Researcher: A lysine on one of the target's helices, right beside an aspartate, lies in the middle of this site. The target is a glyoxalase/bleomycin resistance/dioxygenase family protein from Gammaproteobacteria, and the binder is an antibody Fv.

Target sequence: MDIQNQGIILNVFNFDKCVSFYKTVFNLPEMFTKIDGDFKLTCLEFGSSYLMLETGGVASESEKDISQNPTILRFNVASIQKALEHICKFDSNAKIIENDWGSIIRVIDPDGNPISIRDNSGFQRQMKI

Starting binder: VH: QVQLVQSGAEVKKPGASVKVSCKASGYTRTSNDIHWVRQAPGQGLEWVGWIWMNYRLAFYAQKFRGRVTMTRDTSISTAYMELSRLRSDDTAVYYCARDYVTAKRVTDAFDPWGRGTLVTVSS VL: QAVLTQPPSVSGAPGQRVTISCTGSSSDIGDGYSVHWYQQLPGTAPKLLIYENNKRPSGVPDRFSGSKSGTSASLAITGLQAEDEADYYCQSFVYSLTASVFGGGTQLTVL

Structure prediction before any mutation:
Amino acid sequence: MDIQNQGIILNVFNFDKCVSFYKTVFNLPEMFTKIDGDFKLTCLEFGSSYLMLETGGVASESEKDISQNPTILRFNVASIQKALEHICKFDSNAKIIENDWGSIIRVIDPDGNPISIRDNSGFQRQMKI
Amino acid sequence: QVQLVQSGAEVKKPGASVKVSCKASGYTRTSNDIHWVRQAPGQGLEWVGWIWMNYRLAFYAQKFRGRVTMTRDTSISTAYMELSRLRSDDTAVYYCARDYVTAKRVTDAFDPWGRGTLVTVSS
Amino acid sequence: QAVLTQPPSVSGAPGQRVTISCTGSSSDIGDGYSVHWYQQLPGTAPKLLIYENNKRPSGVPDRFSGSKSGTSASLAITGLQAEDEADYYCQSFVYSLTASVFGGGTQLTVL
Repeated sequence: MDIQNQGIILNVFNFDKCVSFYKTVFNLPEMFTKIDGDFKLTCLEFGSSYLMLETGGVASESEKDISQNPTILRFNVASIQKALEHICKFDSNAKIIENDWGSIIRVIDPDGNPISIRDNSGFQRQMKI
Repeated sequence: QVQLVQSGAEVKKPGASVKVSCKASGYTRTSNDIHWVRQAPGQGLEWVGWIWMNYRLAFYAQKFRGRVTMTRDTSISTAYMELSRLRSDDTAVYYCARDYVTAKRVTDAFDPWGRGTLVTVSS
Repeated sequence: QAVLTQPPSVSGAPGQRVTISCTGSSSDIGDGYSVHWYQQLPGTAPKLLIYENNKRPSGVPDRFSGSKSGTSASLAITGLQAEDEADYYCQSFVYSLTASVFGGGTQLTVL
């Protein structure tokens, strides 16, 4: 099997808001949108991959736990501190969580899906020997 | 069952600011944004912007950028729209509206609507 | 800016069928994008009449119907009644702008 590309499909309840959230908060450019009756999808650039948002998901009143959504979207960033400054414009409760292996910021999308922002330098150190 | 209650009519002079409120019961993570739409006398509907109650995020029509600010107070389930540097052509009824939600999704249609707030700008 | 174009007025006699058009572009009401319709009676707030091209909310009579083809949408009213005399607006969400847009409105007169 010759894999030529990869991506994530995220099924969403609030399609317009989720698309707008990822485009605005994470600055993901739109590749294309397809709408076919009740079915909608928007494909966003996601580094060298793609993030495809599709209708048909569910939302939660609080952050989804692992039994509701076992997947966490991860964004590696050059500066975790600059990411915090940016995220705090939208979510005043955002904070850096320090771990042995690196630093993260947790964010929740409009459906309650968890997102993790990570310092890329910590990830690169983790990959060494 | 859910009603949007807007603040009362306002009379303002050119150059002033106005702040209109819209209170709704039952804001939730998934049903919590408010759209603002205005209608000048004898004119059509004009979308002003929308604000998300669970984020400090608002999106404005290009025409209003730099003059409109949308805020919220989640403790009293209230959204606000403030329009600054008022002109006579800002005289309009200002409506708030919520997204129409079905069992399966949030649509991009509007239901319900508030009754509107008349803002009159005159010298 | 995105613009949805409606005729400024239409008229019909009681019992007749009228249609109201809403025309845009591929970037606002093109293939697959949803169009919504509102009725505004004199002195009142708009009321959702049709959503997602052709669906009726509970309480809207089936003599109101919607359709969409290409960059054009249409609201049809059959069995026209005096209380249908109102202004009608189409609306869509423009993803590239993160903004909703309304048509200019159509005044329906019942003769």

Modeller: That lysine is K17. Binder residues carry HC or LC for the heavy or light chain, unprefixed residues are the target's, and numbering is sequential along each chain. Every structure and change in binding here is predicted, not measured.

Researcher: How do HC T30I, HC W52F and LC T98S alter recognition of the target?

Modeller: Predicted recognition improves, and this becomes the working design. In CDR-H1, HC I30 keeps threonine's contact with A59, adds F13 and E61, and hydrogen-bonds to N14 through its backbone. The smaller HC F52 keeps K17 but gives up S20 and F21, while LC S98 turns a glancing contact with S20 into a hydrogen bond. HC D33 also gains a salt bridge to K17. No single change can take the credit.

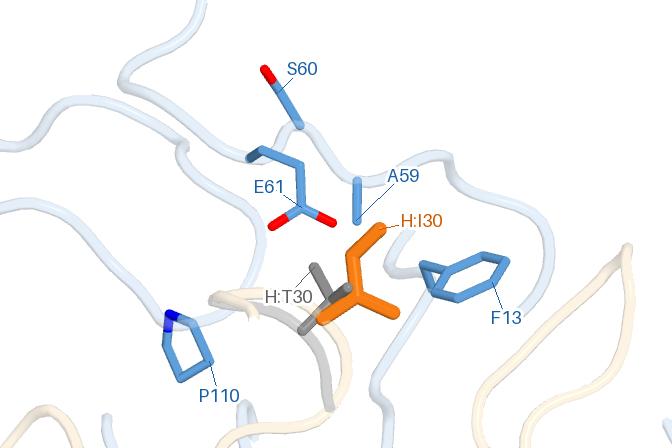
HC T30I is shown near F13, A59 and E61, with the old side chain gray, the new one orange and target residues blue. The close-ups each come from a single predicted structure, whose polar contacts are dashed; the text follows the consensus of the predictions, so the two can differ.

Researcher: Is the LC G32D variant predicted to be the better binder?

Modeller: No, it is predicted comparable, so the working design stays. This CDR-L1 glycine only grazes I35, D36 and G37. Aspartate rests against I35, but LC Y33 loses its own contact there, so the two effects may cancel.

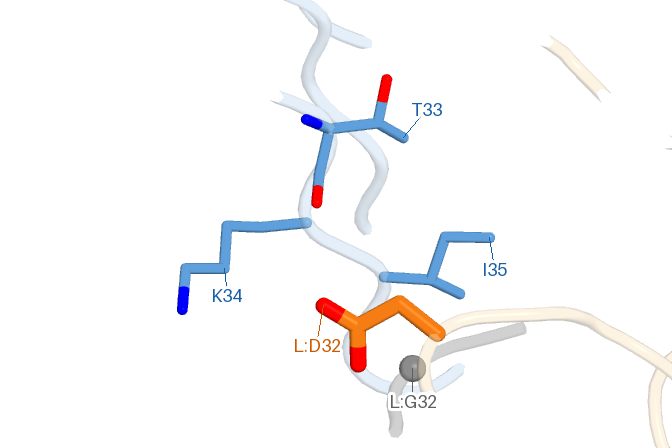
LC G32D is shown near T33, K34 and I35, with the old binder laid onto the new pose.

Researcher: If the working design acquires HC R105Y, which way would binding move?

Modeller: Sharply downward, the prediction says. This CDR-H3 arginine lies against D38 and forms a salt bridge with it. The variant has no reliable pose, but losing that charge pair to a neutral ring is a plausible cause.

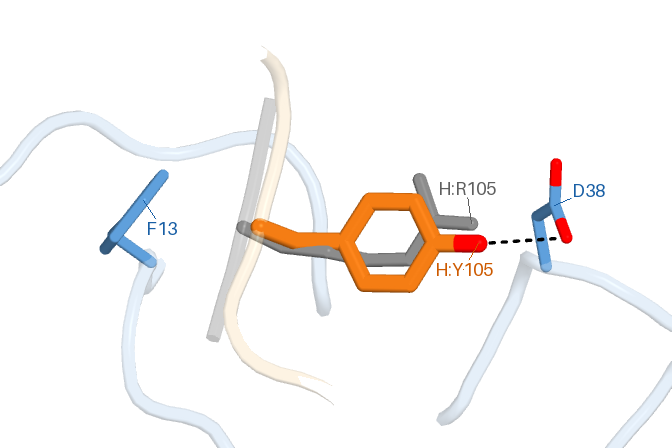
HC R105Y is shown with F13 and D38.

Researcher: How would HC T28S and HC R29Y, together with HC R105Y, change the interaction?

Modeller: They are expected to weaken it. HC T28 and HC R29 both touch E61, and the arginine that pairs with D38 is again removed. The new side chains cannot be placed with confidence, so the contacts don't explain why the loss is smaller than with HC R105Y alone.

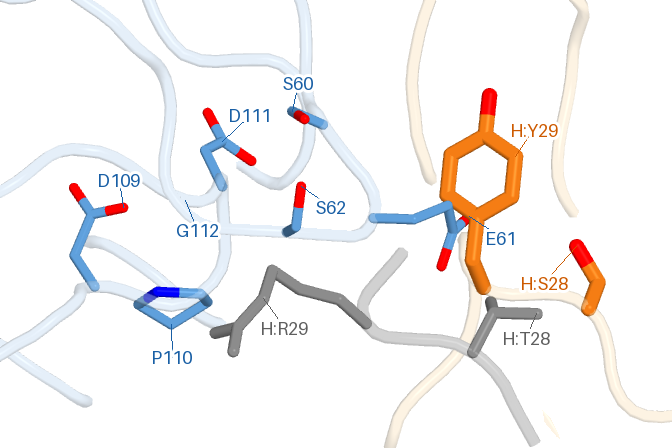
HC R29Y and HC T28S are shown near S60, E61 and P110, with the variant laid onto the earlier design's pose.

Researcher: Can HC I30T, HC R56P and HC R105S be regarded as beneficial for engagement?

Modeller: No, they are predicted to be very detrimental. They remove the isoleucine against F13, the arginine paired with D38, and a CDR-H2 arginine that hydrogen-bonds to the backbone of C88, K89 and F90. Proline has no hydrogen-bond donor to offer there. The pose is uncertain, and the blame cannot be divided.

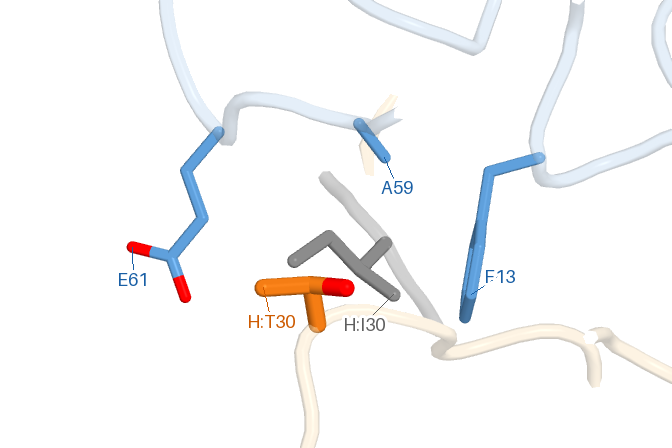
HC I30T is shown with F13, A59 and E61.

Researcher: What does HC Y55I do to recognition?

Modeller: Modelled recognition worsens. This CDR-H2 tyrosine sets its ring against F21 and hydrogen-bonds to the backbone of I108 and D109. Isoleucine has neither ring nor hydroxyl, which probably matters, although its own placement is unresolved.

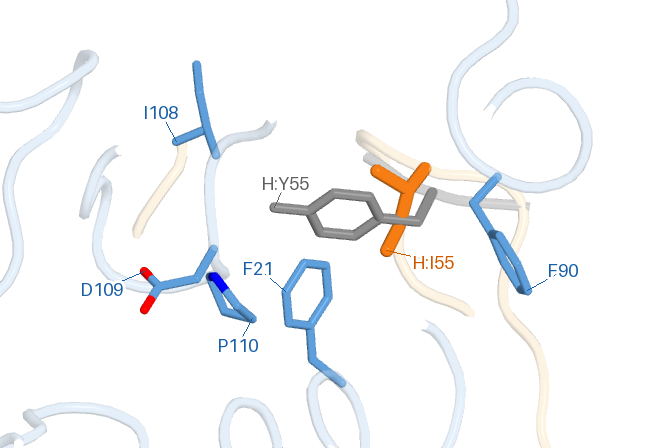
HC Y55I is shown with F21, I108, D109 and P110.

Researcher: Is a variant with HC D99E, HC A103P and LC G32D predicted to bind better?

Modeller: Yes, predicted far better, and it becomes the working design. In CDR-H3, HC E99 keeps the salt bridge to K17, though it approaches the like-charged D16, and HC P103 only brushes F13, as alanine does. LC D32 lies against K34 and I35, beyond glycine's light touch. Elsewhere, HC R29 gains S60, HC F59 regains T24, and HC D108 no longer sits close to D16. Since LC G32D alone is neutral, the heavy-chain changes probably contribute, perhaps through longer reach or a stiffer loop.

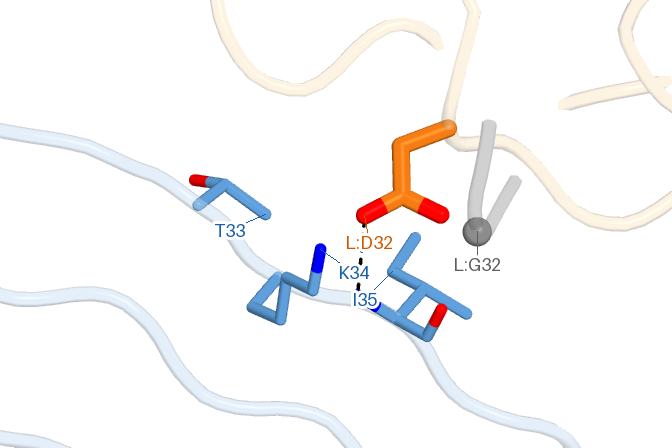
LC G32D is shown beside T33, K34 and I35, with the old binder laid onto the new pose.

Researcher: Suppose it acquires HC T28S, HC W50M and HC V101L. Where would binding go?

Modeller: Far downward, by prediction. HC W50 spans D16, K17 and S20, whereas methionine reaches only K17. HC S28 loses threonine's contact with E61, while HC L101 still meets F13. The pose shifts, and HC R29 loses hydrogen bonds to S60 and E61. The broad tryptophan ring may help seat the binder on the helix, but its effect isn't isolated.

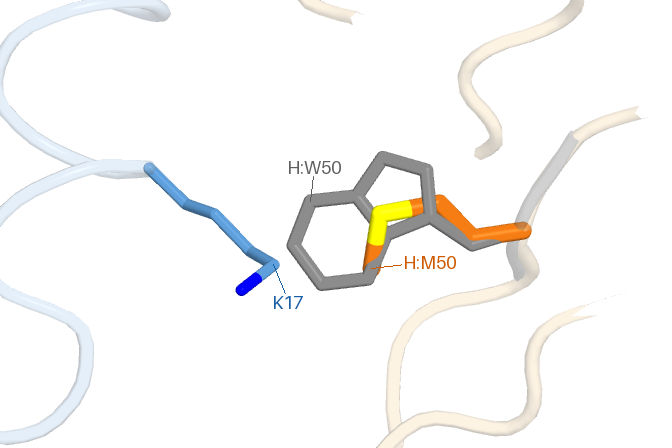
HC W50M is shown with K17, with the old binder laid onto the new pose.

Researcher: How would HC N32K, HC Y55I and LC D32G affect the interaction?

Modeller: They would greatly weaken the computed interaction. No dependable pose emerges, so the reasons are inferred from the old contacts. Lysine brings a positive charge to a position touching K17, isoleucine again replaces the tyrosine on F21, and glycine removes the side chain against K34 and I35.

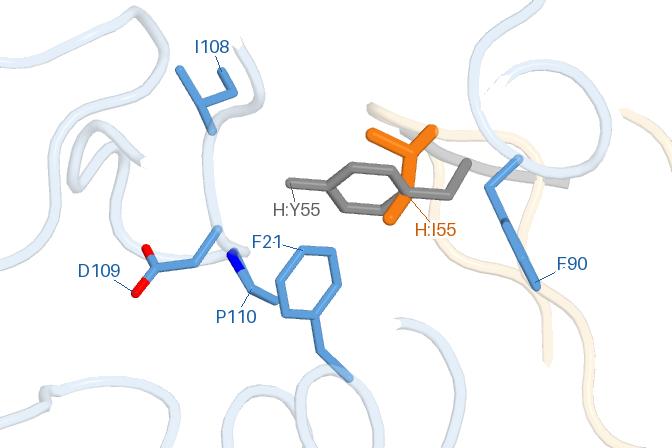
HC Y55I is shown among F21, F90, I108 and D109.

Researcher: Would HC R29Y, HC D33F and LC E52R benefit engagement?

Modeller: No, they are predicted to be strongly detrimental. HC R29 touches S60, E61 and P110 through G112, while tyrosine finds no lasting contact. HC F33 meets N14, K17 and P110 but cannot keep aspartate's salt bridge to K17. LC R52 gains a bridge to D38, which glutamate only skims, yet the pose shifts and that gain apparently falls short of the losses.

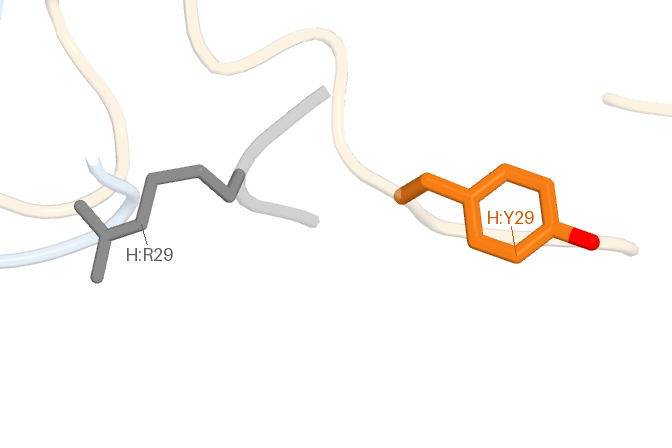
HC R29Y is shown with the old binder laid onto the new pose and no target residue close enough to draw.

Researcher: How do HC E99D, HC R105S and LC D32G alter recognition?

Modeller: It worsens in the prediction. HC D99 still pairs with K17, but HC S105 gives up the D38 salt bridge for a faint touch on F13, and LC G32 loses K34 and most of its contact with I35. The missing arginine is a likely contributor, as every variant replacing it fares worse.

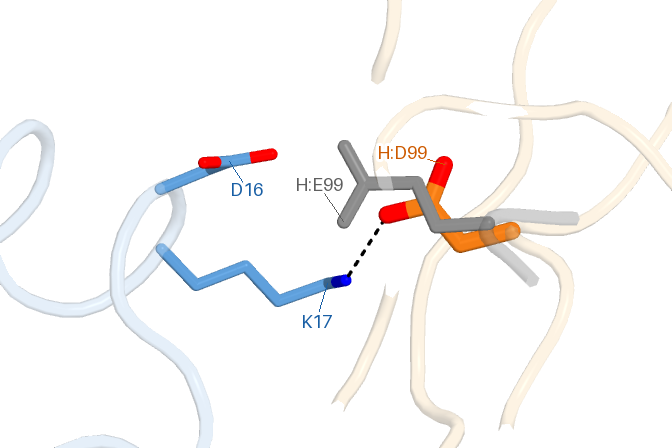
HC E99D is shown with D16 and K17.

Researcher: Is the HC N32E variant predicted to be the better binder?

Modeller: No, predicted worse. Asparagine rests against K17, whereas glutamate hardly reaches it and forms no salt bridge. HC R29 also loses S60 and P110. With HC D33 and HC E99 already paired to K17, another acid may simply crowd negative charges together.

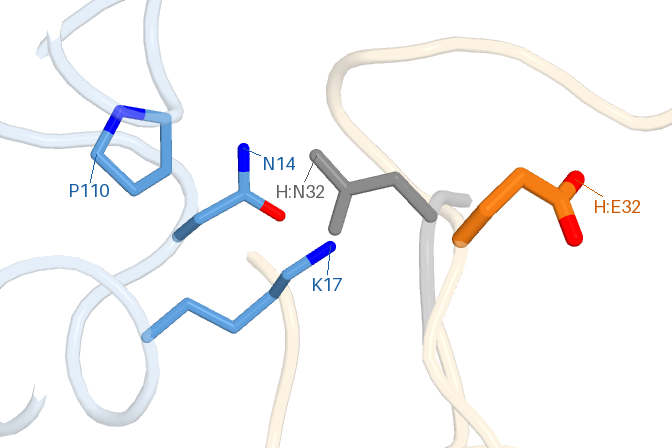
HC N32E is shown with N14, K17 and P110.

Researcher: With HC V106A in the working design, which direction would binding move?

Modeller: Upward, according to the prediction, and this becomes the working design. Like valine, alanine at this CDR-H3 position touches F13 and N14 and makes a backbone-to-backbone hydrogen bond with F13. HC W50 loses D16, so the contacts don't explain the gain. A smaller side chain may fit more easily where the two backbones meet.

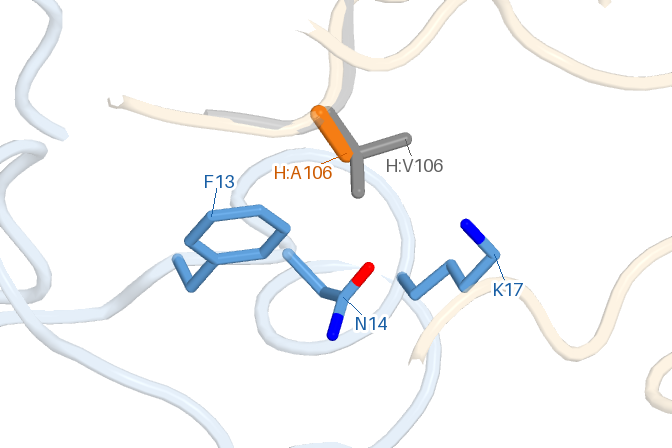
HC V106A is shown with F13, N14 and K17.

Researcher: How would LC F93Y change the interaction?

Modeller: It is expected to weaken it. Either ring lies against D16 from CDR-L3, and tyrosine adds a hydrogen bond to S20, so the contacts don't account for the loss. Burying the hydroxyl may cost more than that bond returns.

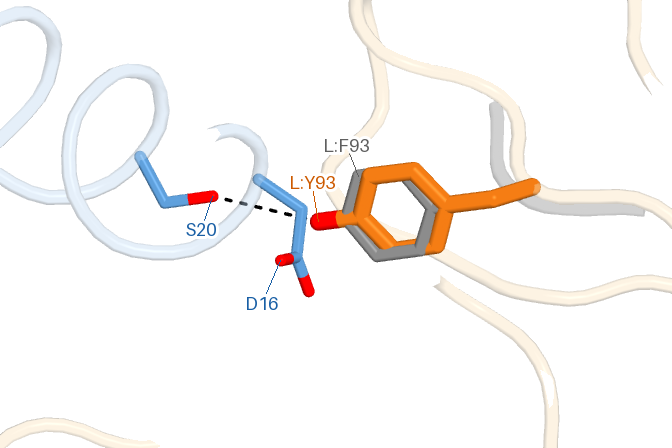
LC F93Y is shown with D16 and S20.

Researcher: Can HC T102A, HC R105Y and LC Y95R be considered beneficial?

Modeller: No, they are modelled as highly detrimental. LC Y95 nestles against F15, D16, V19 and I35, with hydrogen bonds to K23 and K40, whereas arginine touches only T33. HC Y105 meets D38 and K40 without a salt bridge, and HC D108 loses its bridge to K40. HC position 102 only grazes F13 either way. Lost packing and lost charge pairs probably both count.

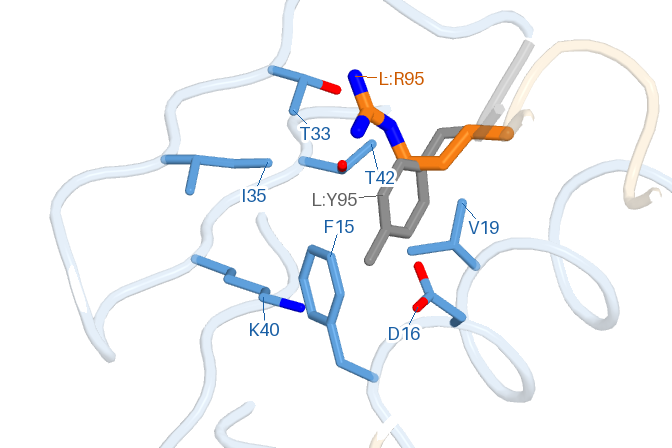
LC Y95R is shown with F15, V19, T33, I35 and K40.

Researcher: How does recognition respond to HC N32P, HC D108R and LC Y95R?

Modeller: Predicted recognition worsens greatly. HC P32 loses asparagine's slight contact with K17, and HC R108 trades a salt bridge with K40 for one with D16. LC R95 pairs with E30 and hydrogen-bonds to T33, but it leaves tyrosine's largely hydrophobic patch and nears the positive K23. The new salt bridges seem unable to replace what is lost.

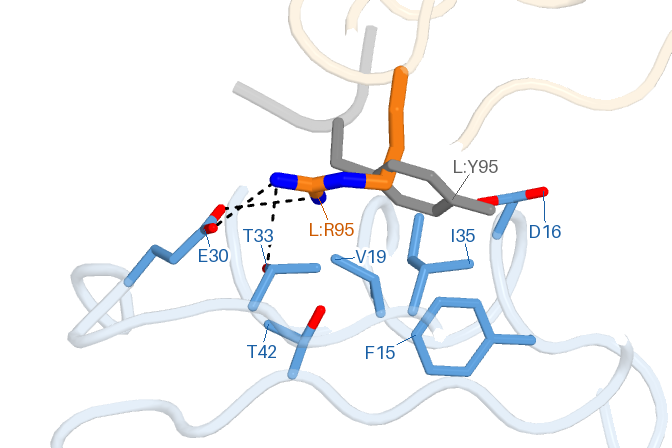
LC Y95R is shown with F15, V19, E30, T33 and I35.

Researcher: Which design comes out best overall?

Modeller: The one carrying HC T30I, HC W52F, HC D99E, HC A103P, HC V106A, LC G32D and LC T98S. It is predicted to bind far better than the start, with a confidently modelled interface.

Its sequence: VH: QVQLVQSGAEVKKPGASVKVSCKASGYTRISNDIHWVRQAPGQGLEWVGWIFMNYRLAFYAQKFRGRVTMTRDTSISTAYMELSRLRSDDTAVYYCAREYVTPKRATDAFDPWGRGTLVTVSS VL: QAVLTQPPSVSGAPGQRVTISCTGSSSDIGDDYSVHWYQQLPGTAPKLLIYENNKRPSGVPDRFSGSKSGTSASLAITGLQAEDEADYYCQSFVYSLSASVFGGGTQLTVL

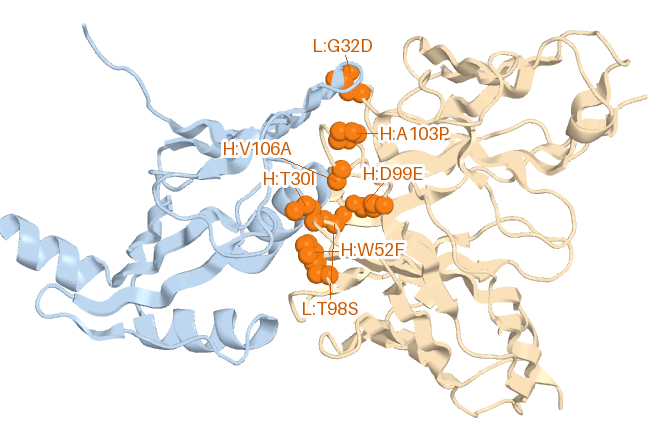
The whole final complex is shown with the target pale blue, the binder pale orange and side chains that differ from the start as orange spheres.

Researcher: So what does this target want from a binder?

Modeller: The predictions favor surrounding K17 with acids at HC 33 and HC 99 and aromatic rings at HC 50 and HC 52. Further out they favor matched charges: HC R105 with D38, HC D108 with K40, and LC D32 with K34. F13 suits nonpolar side chains at HC 30 and HC 101, with a small alanine at HC 106. Tyrosines at HC 55 and LC 95 combine packing with hydrogen bonds, while HC R56 holds the backbone of C88 and F90. Single changes support HC R105, HC Y55 and HC A106 directly; the others rest on contacts and grouped changes.

The predictions disfavor another acid at HC 32, a hydroxyl on LC F93, and combinations that replace HC R29 or put arginine at LC 95. They favor keeping the existing charge pairs and aromatic packing over trading them for a new salt bridge.